Designing a minibinder for a RadC-like JAB domain protein

The target is a RadC-like JAB domain-containing protein from an Actinomycetes bacterium.

Target sequence: MLRTLRAPVYVPSPHIDPITTPQHALAVFSLAIRRPLCPELLVIMLDSQFCGVGLLSFDLDAPLSNVLDQAVGMCSATDVATSIIAASVKPQPAHVDTDNSEWQFMRETCRRAGITALDWYVITSGAVTCPSRR

Starting binder: QEEETRRLQEMLKEFMKKIRKKFRKFRKAKDKEDEEEYKKKVKKVEKEVNEEAEELRKEMKDIGGGPIVRVYIIIPLDDGGWFLFRFTFRR

Here is the predicted structure of the unmutated complex.
Amino acid sequence: MLRTLRAPVYVPSPHIDPITTPQHALAVFSLAIRRPLCPELLVIMLDSQFCGVGLLSFDLDAPLSNVLDQAVGMCSATDVATSIIAASVKPQPAHVDTDNSEWQFMRETCRRAGITALDWYVITSGAVTCPSRR
Amino acid sequence: QEEETRRLQEMLKEFMKKIRKKFRKFRKAKDKEDEEEYKKKVKKVEKEVNEEAEELRKEMKDIGGGPIVRVYIIIPLDDGGWFLFRFTFRR
Repeated sequence: MLRTLRAPVYVPSPHIDPITTPQHALAVFSLAIRRPLCPELLVIMLDSQFCGVGLLSFDLDAPLSNVLDQAVGMCSATDVATSIIAASVKPQPAHVDTDNSEWQFMRETCRRAGITALDWYVITSGAVTCPSRR
Repeated sequence: QEEETRRLQEMLKEFMKKIRKKFRKFRKAKDKEDEEEYKKKVKKVEKEVNEEAEELRKEMKDIGGGPIVRVYIIIPLDDGGWFLFRFTFRR
């Protein structure tokens, strides 16, 4: 039920307005998230000033590890991303252990590519959680 | 396959560099100008960026065999434009 009961929200402008709160990140994700929800990985690329410089979506039609490798590789190849904030959209919730393991994998994948993983959100039909913030 | 992924990465890199250059001076001026004048300048740059995004979309349609990329322009009212790059890694 993301955003169904709320008035229009402030959305940070890319390149100009820093993304510094969960509310900022979720507002940006709300621009891209598919309705009805489908499995996808959403990524916000951030520069050294924490301004958004890219908004990417990757279909989750393959194992998450393969999709993450490709997504992080794309971010790294642009040379504009210092850090990323990501969200996994799961129409059916997974076990908490799975969400935590995926966060650990995402963080390590970013580290190997020289990118800082700032936050990892899990968006389901009933909730938004953030394993990176517990 | 890998050649097509490399071409996609280079095209995205060049696009994002162009966009960053267009916004760089507005970051420097953000604190010094009155808000309405600044917003007009940002809207002008957003139109230029939309033109670049349309050209990128046309170029990406010619890439075959690798990830399928669709470019969507998402422009929030008065807040500047976000571009969504949607990737499908299915063939």

All structures and outcomes described here are computed predictions, and none has been tested by experiment.

Q9N/R27D makes predicted binding weaker than that of the starting binder, which remains the template, the best design so far. Both positions lie on the binder's first helix. Gln9 rests against target Met74 and Ala77, while Arg27 hydrogen-bonds to the backbone of target His15 and pairs with target Asp47. Neither replacement keeps a steady contact, and an aspartate may be poorly suited to the neighborhood of another carboxylate.

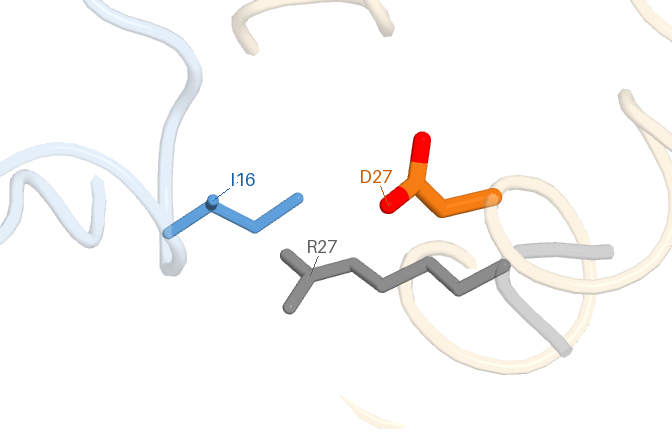
R27D and target Ile16, with the old binder laid onto the new pose, the old side chain gray, the new one orange and the target residue blue. These views use one predicted model apiece and draw its polar contacts as dashes; the text counts only contacts that most of the models share.

As long as W82F is included, the binder is expected to underperform the template. Trp82, on the binder's second strand, nestles among target Pro14, Ile19, Val28, Leu31 and Leu55 and hydrogen-bonds to the backbone of target Pro12. Phenylalanine is smaller and has no ring NH, which may explain why the binder adopts another pose, with Phe82 beside target Leu5 and Val11.

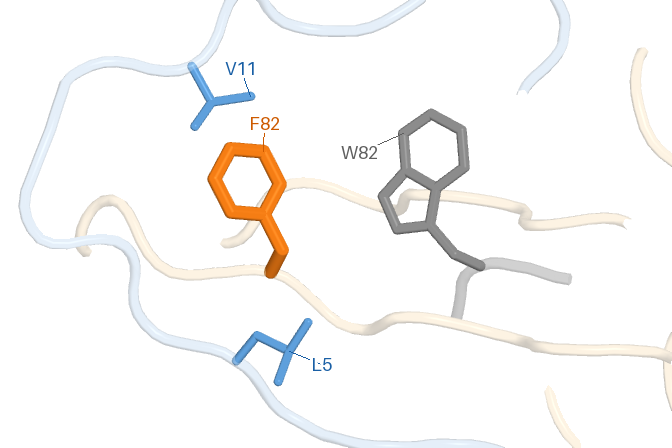
W82F with target Leu5 and Val11, the old binder laid onto the new pose.

With L12K/R86L, predicted binding deteriorates sharply. In the template, binder Leu12 lies against target Met74 and Thr78, and binder Arg86 hydrogen-bonds to the backbone of target Ala32. The variant cannot be placed reliably on the target, so there are no new contacts to show which replacement does the damage.

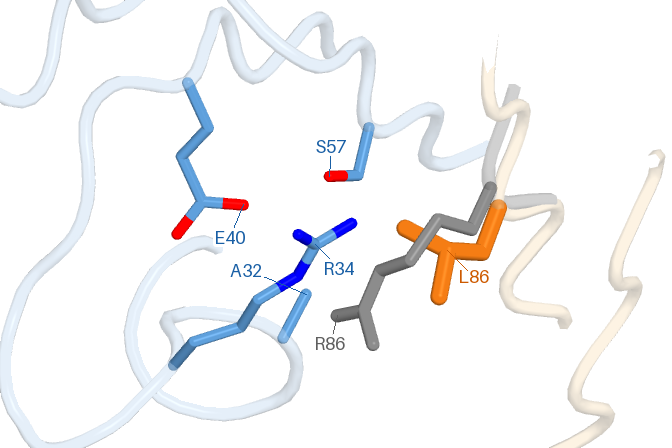
R86L with target Ala32, Arg34, Glu40 and Ser57.

For the R20F/F89N variant, binding to the target probably improves in the model, and this design becomes the template. On the first helix, Arg20 reaches only target Val80, whereas Phe20 also covers Met45, Gly54 and Thr78, a largely nonpolar patch that should suit an aromatic ring. Binder position 89 trades packing against target Phe58 and Gln70 for a backbone hydrogen bond to Asp59. The pose also shifts, and neither replacement can be credited alone.

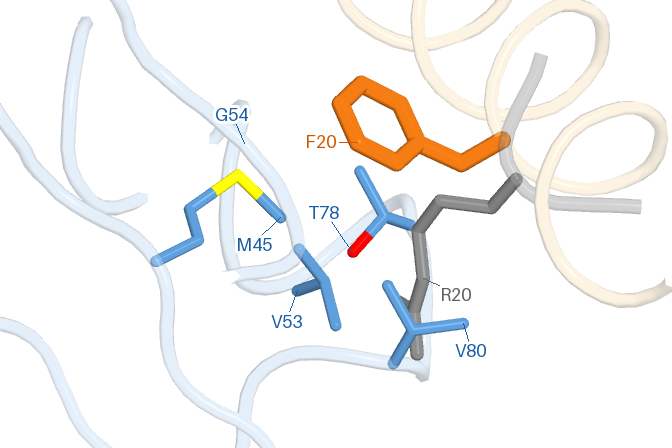
R20F with target Met45, Val53, Gly54, Thr78 and Val80, the old binder laid onto the new pose.

F85I is a predicted gain for binding and is carried forward. Either residue on the binder's second strand pairs through its backbone with target Leu55 and Ser57 and leans on Leu56. Nearby, binder Phe83 gains a backbone hydrogen bond to target Leu55. Isoleucine's preference for strand geometry may help, since the contacts at position 85 do not explain the gain.

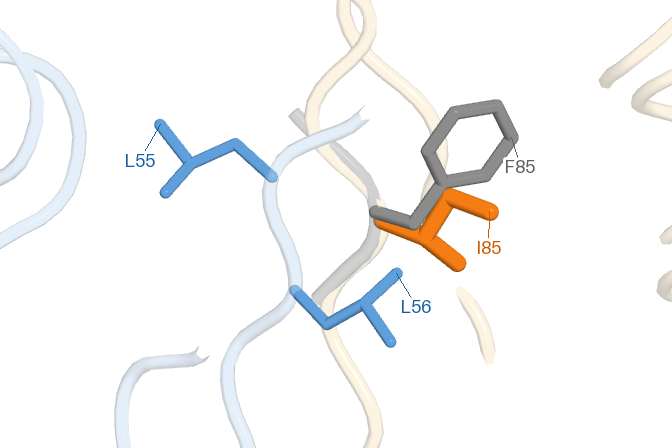
F85I with target Leu55 and Leu56.

Were the binder to take on L84A/F87L/T88V, the expected result would be a loss of binding. Along the second strand, Ala84 no longer reaches target Ala32, Leu87 keeps its backbone pairing but loses target Met74, and Val88 cannot reproduce threonine's hydrogen bond to target Asp59. Strand pairing apparently needs side-chain support, although the three effects cannot be separated.

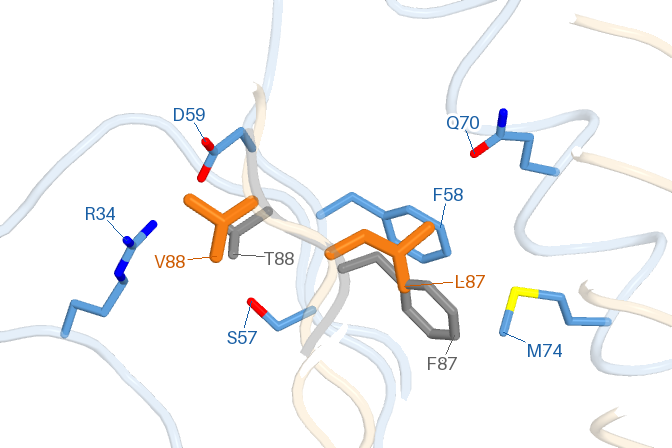
F87L and T88V with target Arg34, Ser57, Phe58, Asp59, Gln70 and Met74.

Q9N/I73L makes little difference to predicted binding, and the template stands. Binder Asn9 hydrogen-bonds to target Gln70, which glutamine only grazed, while position 73 on the first strand has no steady contact either way. Binder Phe83 loses its backbone bond. This tolerance hints that R27D caused the first design's loss, though the template has since changed.

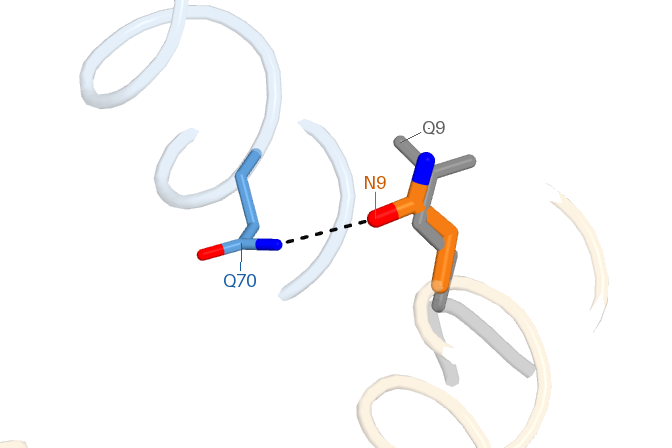
Q9N with target Gln70.

With R24M/I68K included, the binder is predicted to track the template closely, and the pair is not kept. Binder Met24 finds new contacts with target His15 and Val80, while position 68 on the first strand stays clear of the target. Added contact does not necessarily bring a net benefit.

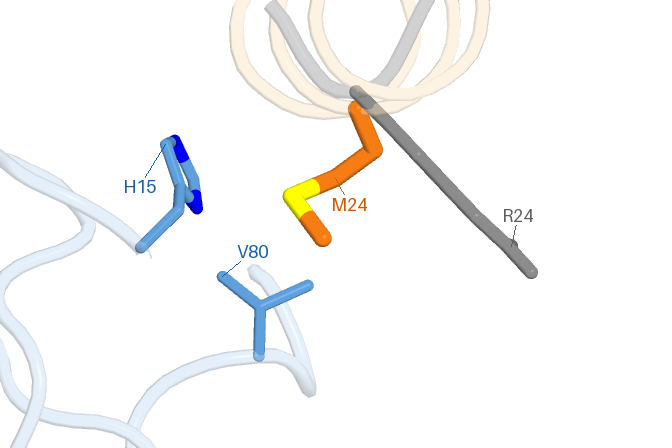
R24M with target His15 and Val80.

With K13Y/R27Q, modelled binding holds steady, so the template is retained. Binder Tyr13 touches target Gly73 and Ala77, as lysine does, and adds Met74. Binder Gln27 preserves arginine's contact with target His15. Neither helix position appears to require a positive charge.

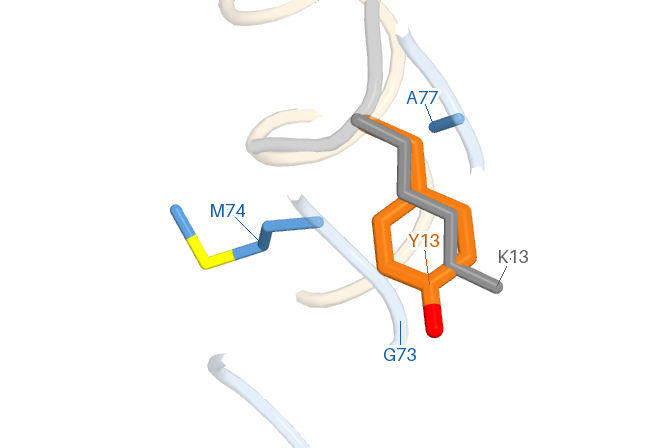
K13Y with target Gly73, Met74 and Ala77.

For the L12I/K13L/N89L variant, binding is predicted to deteriorate greatly. Binder Ile12 only brushes target Met74, where leucine packed against it and Gln70, and binder position 13 exchanges target Gly73 for Thr78. In the loop after the second strand, Leu89 forfeits asparagine's hydrogen bonds to target Asp59 and Asp61. A nonpolar side chain at this acidic spot is a plausible cost, as is the altered helix packing.

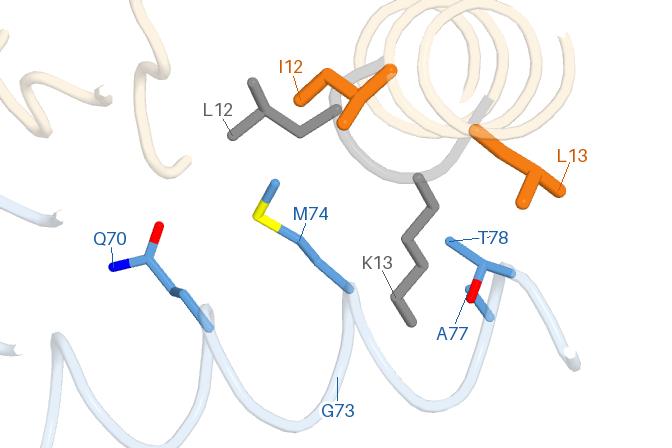
K13L and L12I with target Gln70, Gly73, Met74, Ala77 and Thr78.

L84K/F87W is a computed loss for binding. Binder Lys84 gives up leucine's contacts with target Ala32 and Leu55. Binder Trp87 loses both the backbone pairing with target Ser57 and Asp59 and the packing against Phe58 and Met74, and the pose moves. A charge on a nonpolar surface, an oversized ring, or both may be dislodging the strand.

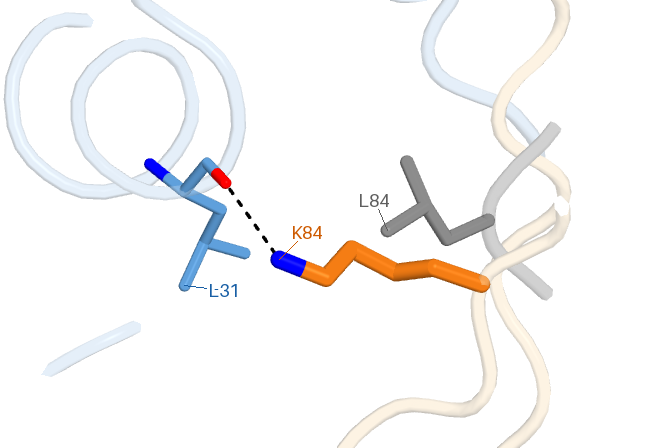
L84K with target Leu31, the old binder laid onto the new pose.

Were the binder to adopt R27V/R86N, the predicted loss of binding would be large. Binder Val27 scarcely reaches target His15. The template's Arg86 hydrogen-bonds to target Ala32 and Ser57 and forms a salt bridge with Glu40, whereas the shorter asparagine holds no steady contact and the pose shifts. Both designs lacking Arg86 fare very poorly, which suggests that it matters, although neither isolates it.

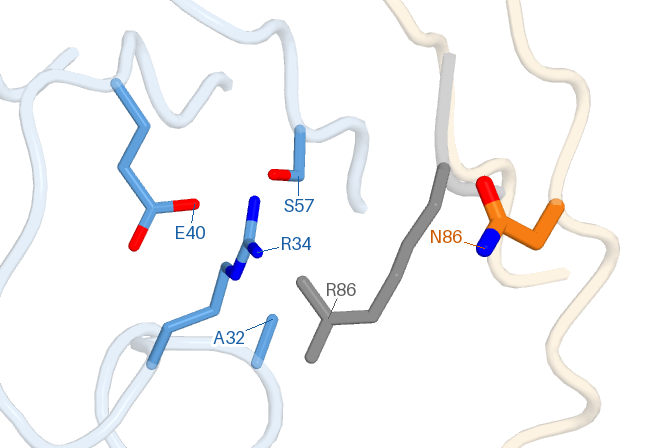
R86N with target Ala32, Arg34, Glu40 and Ser57.

L8K/G80H/F83L makes predicted binding stronger, and all three replacements enter the template. In the loop before the binder's second strand, Gly80 only skims target Pro14, whereas His80 lies against both Pro14 and Ile16. Binder position 8 has no steady contact before or after, and position 83 keeps its backbone bond to target Leu55. Histidine supplies the visible change, but its share of the gain is unknown.

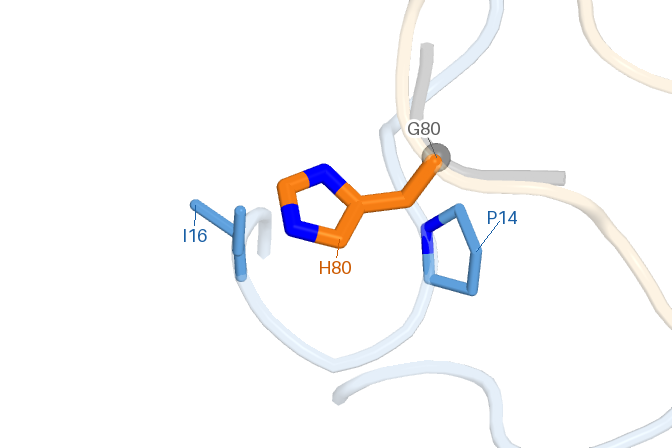
G80H with target Pro14 and Ile16.

As long as V42A/L84F is included, the binder is expected to outbind the template, so this pair is carried forward. Binder Phe84 retains leucine's contacts with target Ala32 and Leu55 and extends to Leu56 and Ser57, while binder Thr88 gains a hydrogen bond to target Arg34. Position 42, on the second helix, makes no steady contact. The broader ring plausibly covers this surface better, though an indirect effect of V42A remains possible.

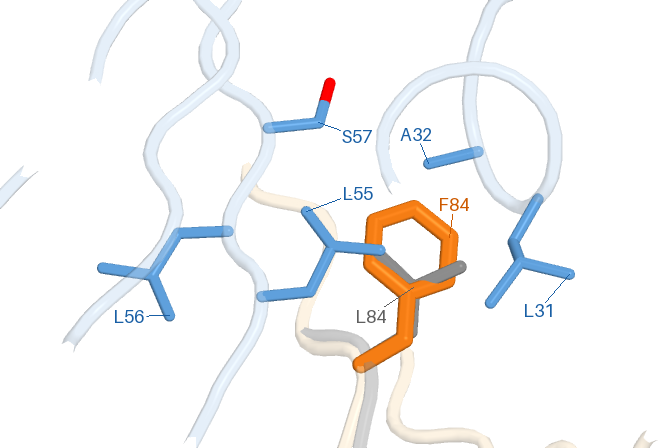
L84F with target Leu31, Ala32, Leu55, Leu56 and Ser57.

With L12N, predicted binding holds steady, and the template is unchanged. Binder Asn12 still rests on target Met74, so this helix position appears to accept a neutral polar side chain of roughly leucine's shape.

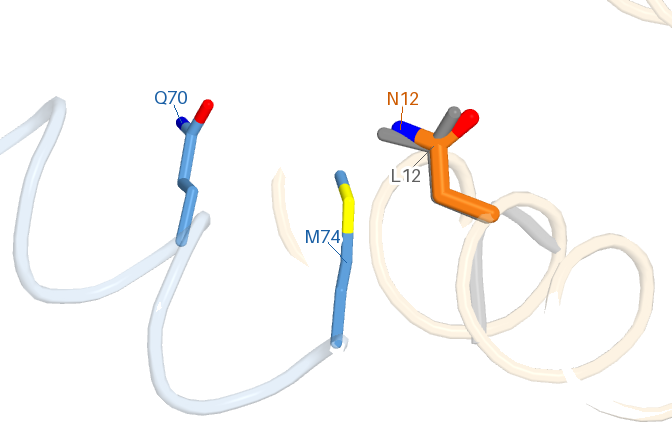
L12N with target Gln70 and Met74.

For the G81R variant, computed binding deteriorates. Both residues make only glancing contact with target Pro14, but nearby binder Asp79 loses its hydrogen bond and packing with target Ser13. Glycine may permit a loop conformation that arginine disfavors.

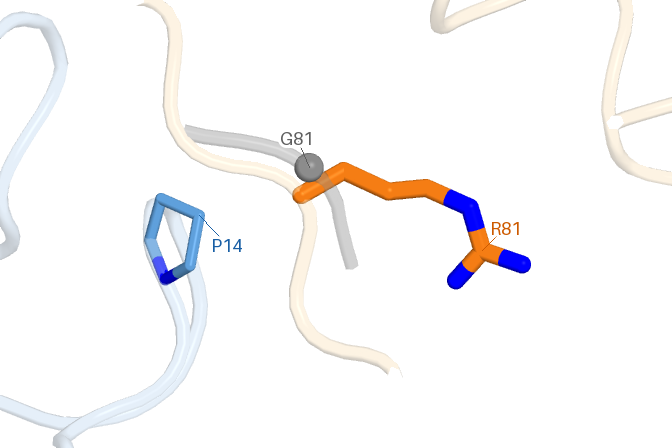
G81R with target Pro14.

F20L/T88D is a large loss for predicted binding. Binder Leu20 keeps target Met45 and Thr78 but lets go of Gly54 and Val80. Binder Asp88 loses threonine's hydrogen bonds to target Arg34 and Asp59 and sets a negative charge beside the latter. Reduced packing and charge repulsion may both contribute.

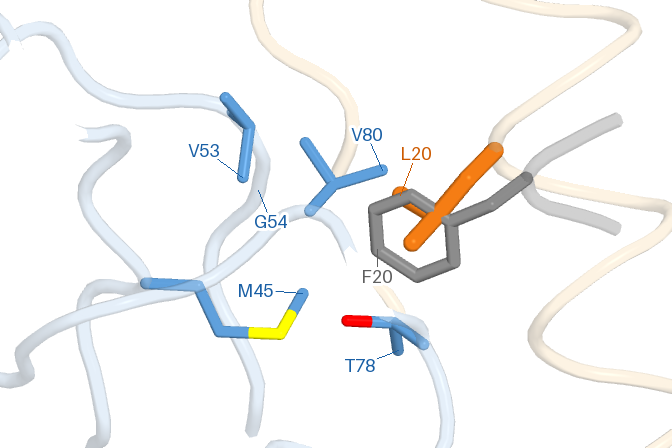
F20L with target Met45, Val53, Gly54, Thr78 and Val80.

Were the binder to take on K13S/I85V, the result would be essentially no change in predicted binding, and the pair is not adopted. Binder Ser13 makes only faint contact with the target helix that lysine packed against. Binder Val85, beta-branched like isoleucine, preserves the pairing with target Leu55 and Ser57 and the contact with Leu56.

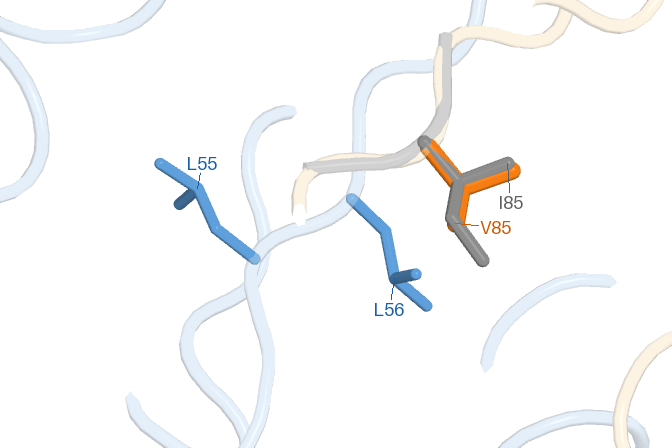
I85V with target Leu55 and Leu56.

The best design overall carries L8K/R20F/V42A/G80H/F83L/L84F/F85I/F89N. It is predicted to bind far better than the starting binder, with a confidently modelled interface.

Final binder: QEEETRRKQEMLKEFMKKIFKKFRKFRKAKDKEDEEEYKKKAKKVEKEVNEEAEELRKEMKDIGGGPIVRVYIIIPLDDHGWLFIRFTNRR

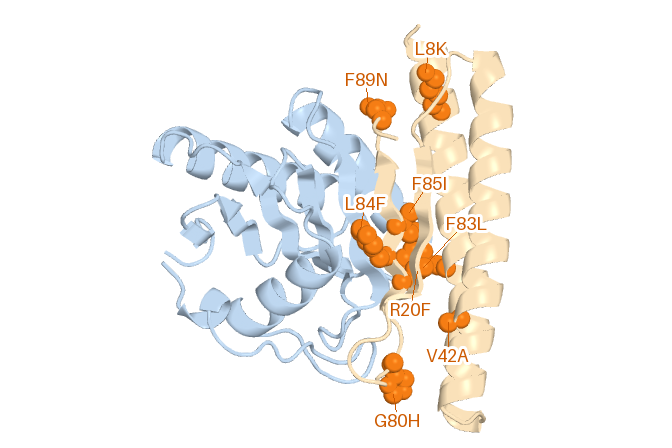
The final complex, with the target pale blue, the binder pale orange and the side chains that differ from the start as orange spheres.

The predictions favor a binder strand that pairs with target Leu55, Ser57 and Asp59 and is supported by well-matched side chains. These are tryptophan at binder position 82, phenylalanine at 84 and 87, and isoleucine or valine at 85. The charged surface around target Arg34, Glu40, Asp59 and Asp61 appears to suit the hydrogen-bonding binder residues Arg86, Thr88 and Asn89. Beyond the strand, the favored designs place Phe20 over the patch around target Met45, set His80 against target Pro14 and Ile16, and keep glycine at binder position 81. Binder positions 9, 13 and 24 look permissive.

Single replacements argue against phenylalanine at binder position 82 and arginine at 81. With less certainty, because the replacements came in combination, the predictions also discourage removing Arg86, shrinking positions 20 or 84, resizing Phe87, making 88 or 89 nonpolar, and placing lysine at 12 or 84 or aspartate at 27 or 88.